Q: The target is an archaeal flagella cluster protein, with this sequence: MTGFDLRGERHRLKQLTDDGDAKLFENRAGVPCPVCGERFARLFVAERESVSFPENDGSRFCLLRDGASVHLFRH

The starting antibody Fv, numbered sequentially along each chain, is: VH: QVQLVQSGAEVKKPGASVKVSCKASGYTFTDHVINWMRQAPGQGLEWMGWIKPRSGRTTYADKFQGRVTFTLDTSISTAYMELSRLRSDDTAVYYCARKIKNIPFAGFDKWGQGTLVTVSS VL: DVVMTQSPLSLPVTLGQPASISCRSSQSLVDFMGRNLLHWYLQKPGQSPQLLIYLASRRYWGVPDRFSGSGSGTDFTLKISRVEAEDVGVYYCMQTMYTPWTFGQGTKLEIK

The two are predicted to dock like this:
């Protein structure tokens, strides 16, 4: 099953920021979520196999893509 | 120890180009995006853009689009910034810096020492 | 472009006293995960900038705990609980929520 086609939808999404390792988009055009079909507000794209999200309260979760799998580690 | 060592000061005439180097050591060069900033004398910092060493992909701030080019020589762990059609208001200290890896949209944790570029007629 | 406004621009402080620097953005810096994409740097005289605080409140490795960052959305504060001679320099905030990334004008901290 093919995933979300960002290149095909790029003209409908506004890129907010890009740091070379990740991109963040705003969905102002109502592109449907490819998973649930509902409208989504923001799209995060990781261009690394792993990213870390330190929370302000010191909690963290990390995402790791391993081929066809996405692992979420809650610390 | 992690270092970013930049090339020496340059004096240029208006209309010329300058190429500043930024040599990385003490870490895996391809793990960190390299950002470029400048600081005019007595002024604040201005972001110019970045280059991703793993792919060569670049982003330039609109103000510099068409005049700045970022390049790499990964064999010597070095990034370059070339600014063309120089004018007197390009006189500044130019910095390279690396982004914190694996934390999206985080800041720059290591900076080069800066390279003064003076553009005078 | 997101405008970052610092206050004060000049901050004379007596050694050992607290200091507080404000940074205000023209747009919210909250990302999709609730993080504030706001970072603080110190540029000591004659040196390149160094990272103090990232993501509004996280101290970078090796930064003394007398430095703390706080704030959310558009209003952010850097505090130094007891100013030391080595803290002299220009403090900059920077946002990474919206390209192009932008810095505040800087706050020059001096010992009076």
């Amino acid at each position: 099953m093919t995933g979300f086609d960002l290149r095909g939808e790029r003209h409908r999404l506004k890129q907010l920021t890009d740091d070379g390792d990740a991109k963040l988009f705003e969905n102002r055009a109502g592109v449907p979520c490819p998973v649930c079909g509902e409208r989504f507000a923001r799209l995060f794209v990781a261009e690394r196999e792993s990213v870390s999200f330190p929370e302000n309260d010191g909690s963290r979760f990390c995402l790791l893509r391993d081929g066809a799998s996405v692992h979420l580690f809650r610390h | 120890q992690v270092q970013l060592v930049q090339s020496g000061a340059e004096v240029k005439k208006p209309g010329a180009s300058v190429k500043v180097s930024c040599k990385a050591s003490g870490y895996t060069f391809t793990d960190h995006v390299i950002n470029w900033m400048r600081q005019a004398p007595g002024q604040g910092l201005e972001w110019m853009g970045w280059i991703k060493p793993r792919s060569g992909r670049t982003t330039y701030a609109d103000k510099f689009q068409g005049r700045v080019t970022f390049t790499l020589d990964t064999s010597i762990s070095t990034a370059y910034m070339e600014l063309s059609r120089l004018r007197s208001d390009d006189t500044a200290v130019y910095y390279c810096a690396r982004k914190i890896k694996n934390i999206p949209f985080a800041g720059f944790d290591k900076w080069g020492q800066g390279t003064l570029v003076t553009v005078s007629s | 472009d997101v405008v970052m406004t610092q206050s004060p621009l000049s901050l004379p402080v007596t050694l050992g006293q607290p200091a507080s620097i404000s940074c205000r953005s023209s747009q919210s810096l909250v990302d999709f995960m609730g993080r504030n994409l706001l970072h603080w740097y110190l540029q000591k005289p004659g040196q390149s900038p160094q990272l103090l605080i990232y993501l509004a409140s996280r101290r970078y490795w090796g930064v003394p705990d007398r430095f703390s960052g706080s704030g959310s959305g558009t209003d952010f504060t850097l505090k130094i609980s007891r100013v030391e001679a080595e803290d002299v320099g220009v403090y900059y905030c920077m946002q990474t929520m919206y390209t192009p990334w932008t810095f505040g004008q800087g706050t020059k901290l001096e010992i009076k």

A: All structures and binding outcomes here are computed, not measured.

Q: What happens in the first round, with heavy Lys99 to Asn?

A: Predicted binding is about the same, so the starting design remains the running best. The lysine forms salt bridges with target Asp19 and Asp21, whereas the asparagine hydrogen-bonds to the Asp19 backbone. Among other shifts, heavy Lys52 gains a salt bridge to target Glu47, so gains may offset losses.

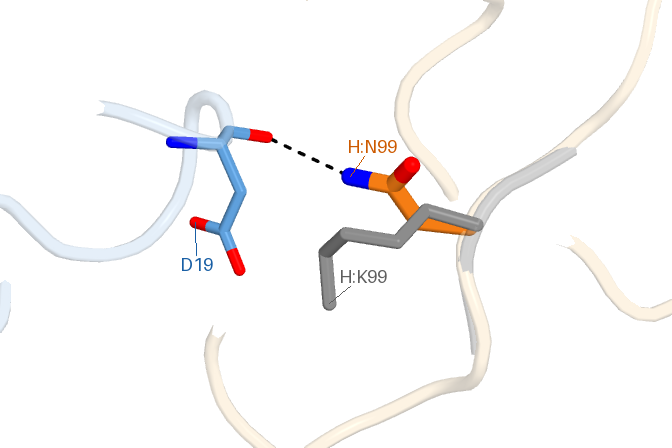
Heavy Lys99 to Asn beside target Asp19, with the old binder laid onto the new pose, the old side chain gray, the new one orange and the target blue. Throughout, dashed lines are the polar contacts of just the one model drawn; some don't hold up in repeat predictions, and the text doesn't count them.

Q: What about light Tyr98 to Phe?

A: Predicted affinity is essentially unchanged, and the tyrosine stays. Either ring rests against target Leu16, which suggests that the hydroxyl adds little.

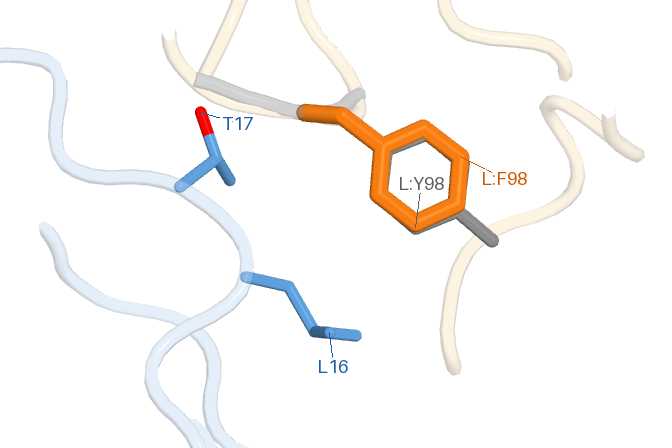
Light Tyr98 to Phe, with target Leu16 and Thr17.

Q: How does heavy Phe105 to Asn fare?

A: It is predicted to bind far more weakly and is discarded. In CDR-H3, the phenylalanine nestles among target Thr17, Asp19, Ala22, Lys23, Leu24 and Phe44, while its backbone hydrogen-bonds to Asp19. A small polar amide probably cannot fill that partly hydrophobic site, though the mutant's placement is too uncertain to show its contacts.

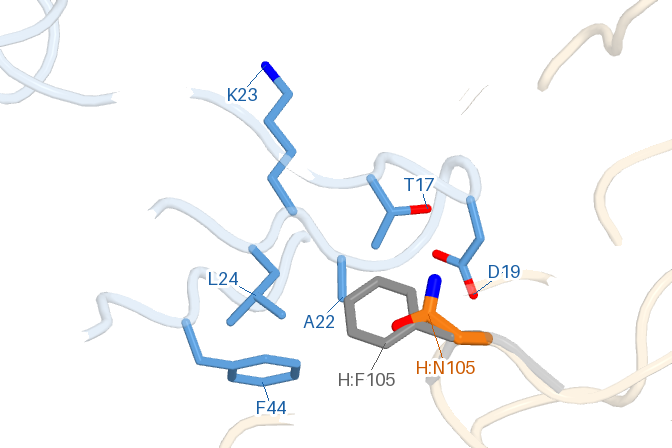
Heavy Phe105 to Asn among target Thr17, Asp19, Ala22, Lys23, Leu24 and Phe44.

Q: And heavy Trp50 to Asn together with light Met33 to Leu?

A: The pair is computed to be unfavorable, so neither is kept. The CDR-H2 tryptophan covers target Asp18, Asp19 and Gly20 and hydrogen-bonds to the Asp18 backbone, but asparagine hardly reaches them. In CDR-L1, the leucine keeps target Phe53, loses Phe61 and adds a backbone hydrogen bond with Asp57. Salt bridges to target Asp18 and Asp21 also disappear elsewhere. Losing the broad indole is a plausible cause, but neither mutation is tested alone.

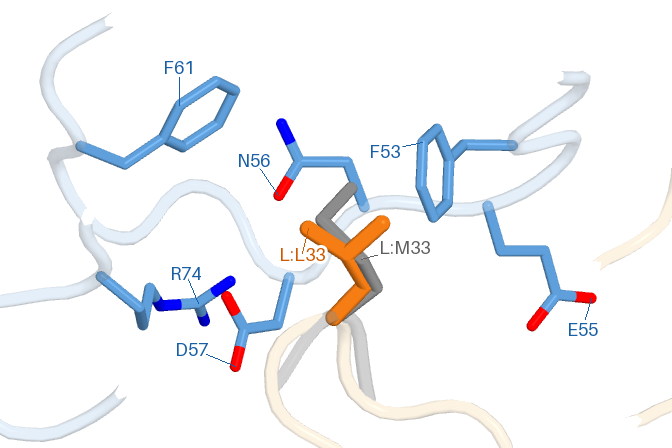
Light Met33 to Leu near target Phe53, Asp57 and Phe61, with the old binder laid onto the new pose.

Q: What does light Asn36 to Gly do?

A: It leaves predicted binding about level and is not adopted. This CDR-L1 asparagine only grazes target Asn56, and glycine makes no lasting contact, so there seems little to lose. Neighboring light Arg35 also slips off target Phe53.

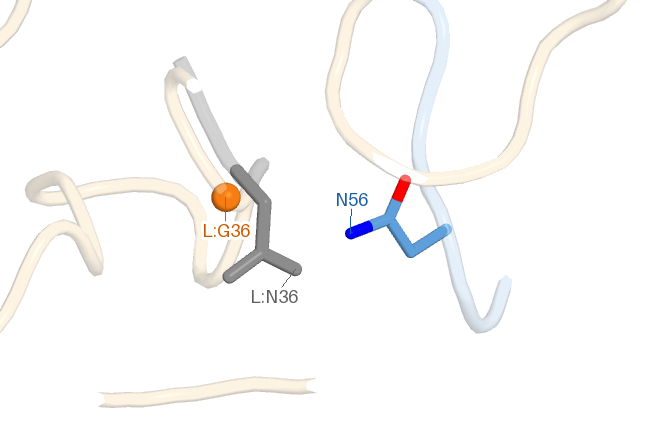
Light Asn36 to Gly beside target Asn56.

Q: What comes of heavy Phe105 to Ala with light Tyr98 to Ser?

A: Predicted affinity decreases sharply, and both are dropped. The mutations remove the ring lying against target Leu24 and Phe44 and the ring on target Leu16. Lost hydrophobic packing is the likely reason, but no reliable pose emerges and the effects cannot be separated.

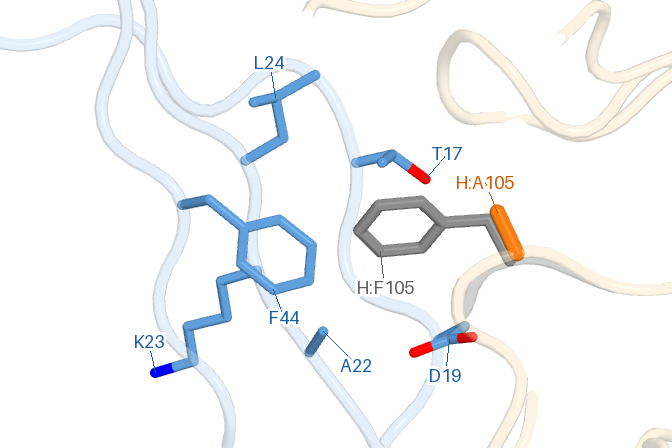
Heavy Phe105 to Ala, with target residues including Ala22, Leu24 and Phe44.

Q: And heavy Phe105 to Gln?

A: Predicted binding is weaker, so phenylalanine stays. Once more the complex cannot be modelled with confidence. Glutamine is longer than asparagine, which might explain the smaller penalty, but it too lacks a flat nonpolar face for target Leu24 and Phe44.

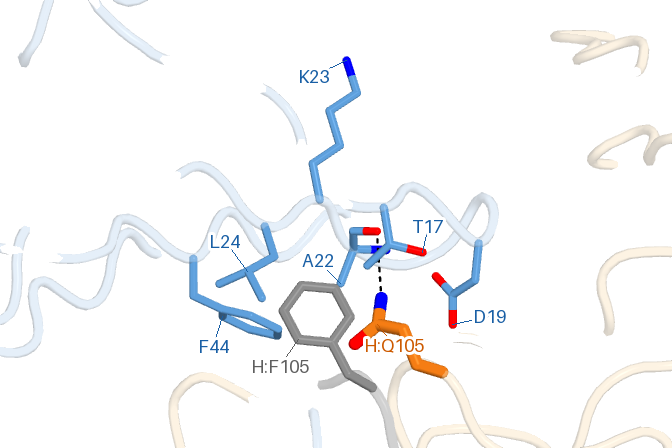
Heavy Phe105 to Gln, with target residues including Thr17, Leu24 and Phe44.

Q: How does heavy Asn102 to Leu fare?

A: It is predicted to bind more tightly and becomes the running best. This CDR-H3 position keeps its backbone hydrogen bond with target Ser52 and gives up a hydrogen bond to target Arg48. The contacts do not explain the gain, although leucine may be easier than an amide to shield from water.

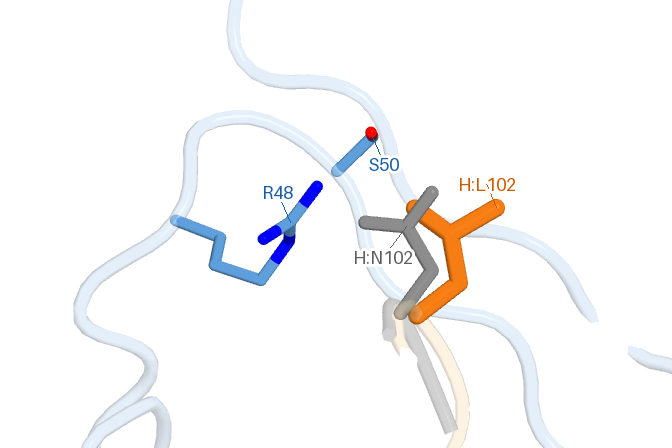
Heavy Asn102 to Leu near target Arg48 and Ser50.

Q: The next round pairs heavy Lys52 to Arg with light Met33 to Phe. What happens?

A: Together they are predicted to destabilize the complex, and the pair is set aside. In CDR-H2, arginine keeps the lysine's hydrogen bonds to the backbone of target Gly20 and Glu47 but loses the salt bridge to Asp21. Heavy Arg57 also loses its bridge to target Glu47. Where methionine touches target Phe53, the new ring reaches Phe44 and Phe61 as well, while light Phe32 trades target Phe53 for Leu43. Crowded rings or lost charge pairs could each be responsible.

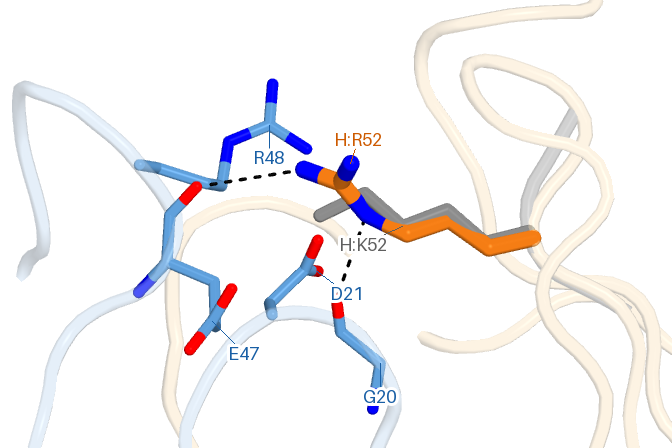
Heavy Lys52 to Arg, with target Gly20, Asp21, Glu47 and Arg48.

Q: What about heavy Trp50 to Lys with heavy Leu102 to Gln?

A: Predicted affinity decreases, so the running best stands. The lysine preserves the tryptophan's contacts and forms a salt bridge with target Asp18, but heavy Arg57 loses its own bridge to that residue. The glutamine adds a hydrogen bond to target Ser50, while heavy Ile103 comes away from target Pro54. The new polar contacts may not repay the loss of nonpolar bulk, though either mutation could carry the cost.

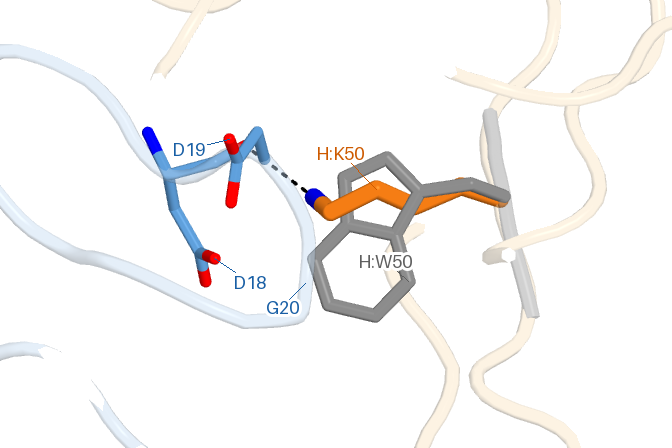
Heavy Trp50 to Lys beside target Asp18, Asp19 and Gly20, with the old binder laid onto the new pose.

Q: And heavy Lys101 to Met?

A: The mutation is computed to be neutral and is not kept. Methionine lies against target Arg48, which the CDR-H3 lysine only brushes, but the closer contact apparently counts for little.

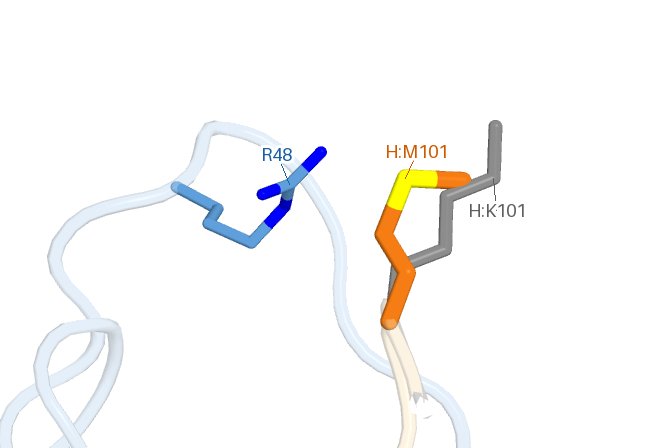
Heavy Lys101 to Met beside target Arg48.

Q: What does light Phe32 to Val do?

A: That design is predicted to bind more weakly and is dropped. The CDR-L1 ring spans target Leu24, Arg42, Phe44 and Phe53, whereas valine reaches only Leu24 and Arg42. Being hydrophobic seems insufficient without the size to meet the target's aromatic rings.

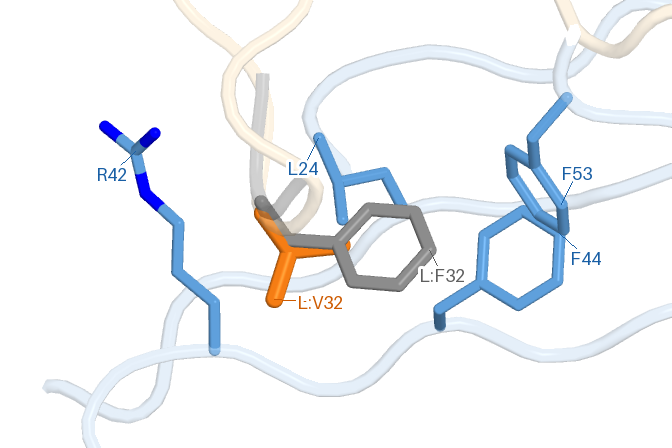
Light Phe32 to Val among target Leu24, Arg42, Phe44 and Phe53.

Q: How about heavy Leu102 to Glu with light Thr99 to Tyr?

A: This combination is computed to be unfavorable, and neither carries forward. The backbone hydrogen bonds persist, to target Ser52 and Leu16 respectively. The CDR-L3 tyrosine also gains packing against target Thr17 and Asp18 and a hydrogen bond to the Asp18 backbone, so the contacts do not account for the decline. Partly burying the glutamate's charge is one possible cost.

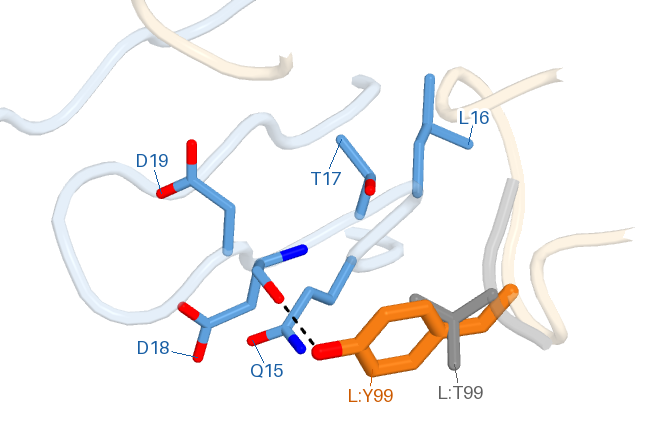
Light Thr99 to Tyr along target Gln15 through Asp19.

Q: What happens with heavy Lys52 to Ile?

A: Predicted binding is weaker, so the mutation is rejected. Isoleucine still touches target Gly20 but cannot make the lysine's salt bridge to Asp21 or its hydrogen bonds to the Gly20 and Glu47 backbone. Heavy Arg57 loses its bridge to target Glu47 too. This acidic patch appears to favor a positively charged hydrogen-bond donor.

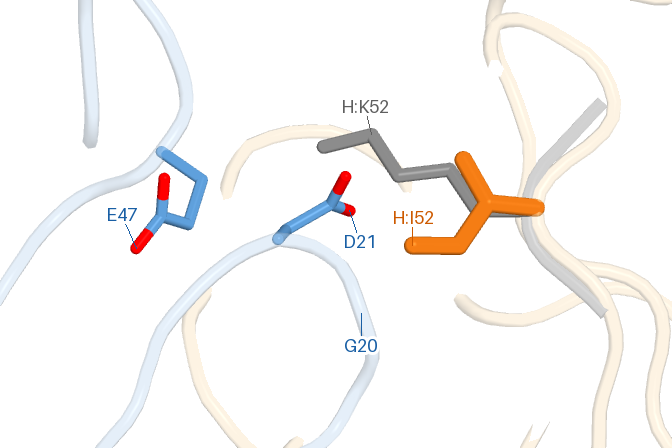
Heavy Lys52 to Ile, with target Gly20, Asp21 and Glu47.

Q: And heavy Leu102 to Trp?

A: It is predicted to destabilize the complex, and leucine stays. The backbone hydrogen bond with target Ser52 survives, leaving no clear explanation in the contacts. More hydrophobic bulk does not seem helpful in itself here.

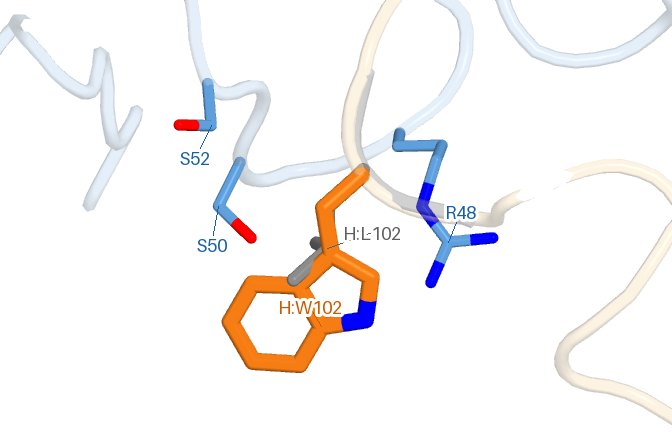
Heavy Leu102 to Trp near target Arg48, Ser50 and Ser52.

Q: What comes of heavy Lys52 to Arg with light Arg35 to Thr?

A: Predicted affinity increases, and both join heavy Leu102 in the running best. This time heavy Arg52 retains the lysine's contacts, including the salt bridge to target Asp21. In CDR-L1, threonine lies against target Glu55, where the old arginine touches Phe53. Light Phe32 also gains packing with target Leu72 and Arg74, and its backbone hydrogen-bonds to Arg74. That wider contact may underlie the gain. Since heavy Arg52 also appears in an unfavorable pair, its partner seems to matter, and neither mutation earns the credit alone.

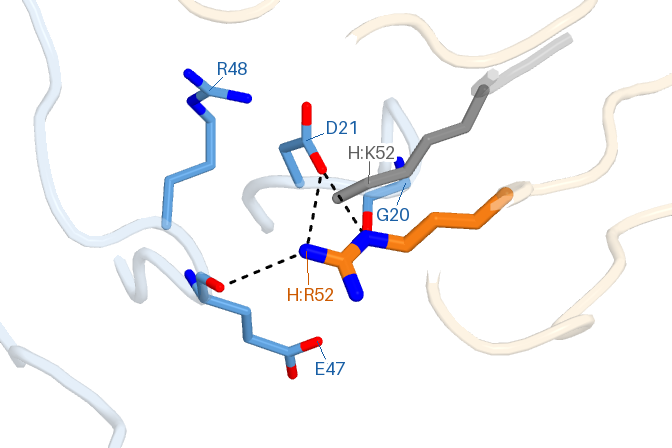
Heavy Lys52 to Arg beside target Gly20, Asp21, Glu47 and Arg48.

Q: How does heavy Lys99 to Thr fare?

A: It is predicted to stabilize the complex and becomes the running best. The CDR-H3 lysine packs against target Asp19 and forms a salt bridge with it, while threonine scarcely meets it. A backbone hydrogen bond to target Arg48 passes from heavy Asp31 to heavy Lys101. Heavy Arg52 loses its bond to target Glu47, and heavy Leu102 loses contact with target Ser50. These changes do not readily explain the gain, but together with the neutral asparagine they suggest that the charge here is dispensable.

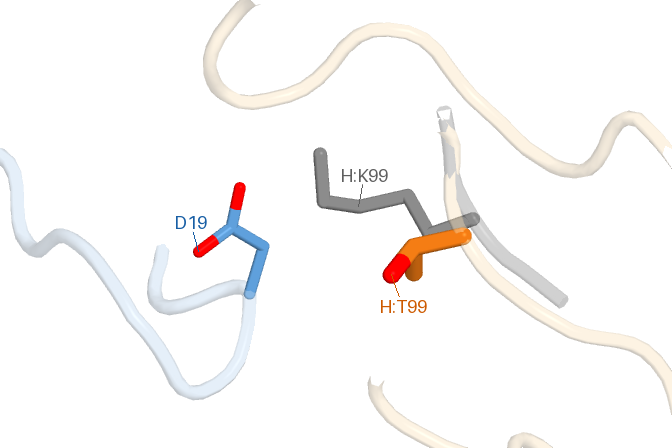
Heavy Lys99 to Thr beside target Asp19.

Q: Which design is best overall?

A: It is the one carrying heavy Lys52 to Arg, Lys99 to Thr and Asn102 to Leu, plus light Arg35 to Thr. It is predicted to bind far more tightly than the start, with moderate confidence in the modelled interface. Its sequence is: VH: QVQLVQSGAEVKKPGASVKVSCKASGYTFTDHVINWMRQAPGQGLEWMGWIRPRSGRTTYADKFQGRVTFTLDTSISTAYMELSRLRSDDTAVYYCARTIKLIPFAGFDKWGQGTLVTVSS VL: DVVMTQSPLSLPVTLGQPASISCRSSQSLVDFMGTNLLHWYLQKPGQSPQLLIYLASRRYWGVPDRFSGSGSGTDFTLKISRVEAEDVGVYYCMQTMYTPWTFGQGTKLEIK

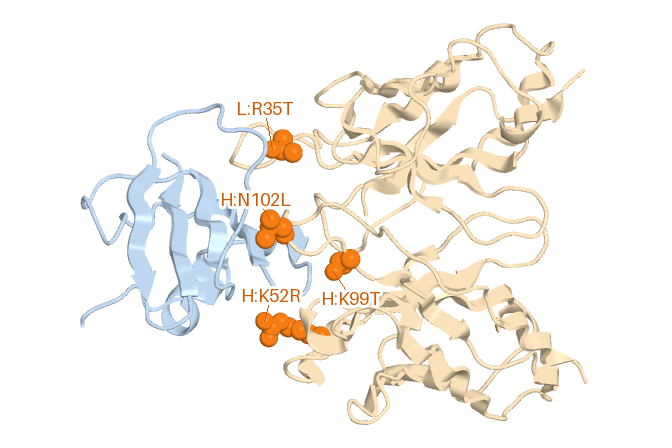
The whole final complex, with the target pale blue, the binder pale orange and side chains that differ from the start as orange spheres.

Q: What does this target want from a binder?

A: The predictions favor aromatic rings on the hydrophobic surface around target Leu24, Phe44 and Phe53. Heavy Phe105 is the clearest anchor, supported by light Phe32. At the acidic turn from target Asp18 to Asp21, they favor lysine or arginine at heavy position 52 and probably tryptophan at heavy 50, though that residue is only changed in pairs. Backbone hydrogen bonds from heavy 102 to target Ser52 and from light 99 to target Leu16 persist across substitutions.

Of the residues tried, the predictions prefer leucine at heavy 102 and a small, uncharged threonine at heavy 99, with threonine at light 35 supported only alongside heavy Arg52. They disfavor shrinking the aromatic anchors or making them polar, putting a nonpolar residue at heavy 52, and enlarging heavy 102 to tryptophan. They also caution against judging by added contacts, since predicted binding can weaken as hydrogen bonds appear and strengthen as a salt bridge is lost.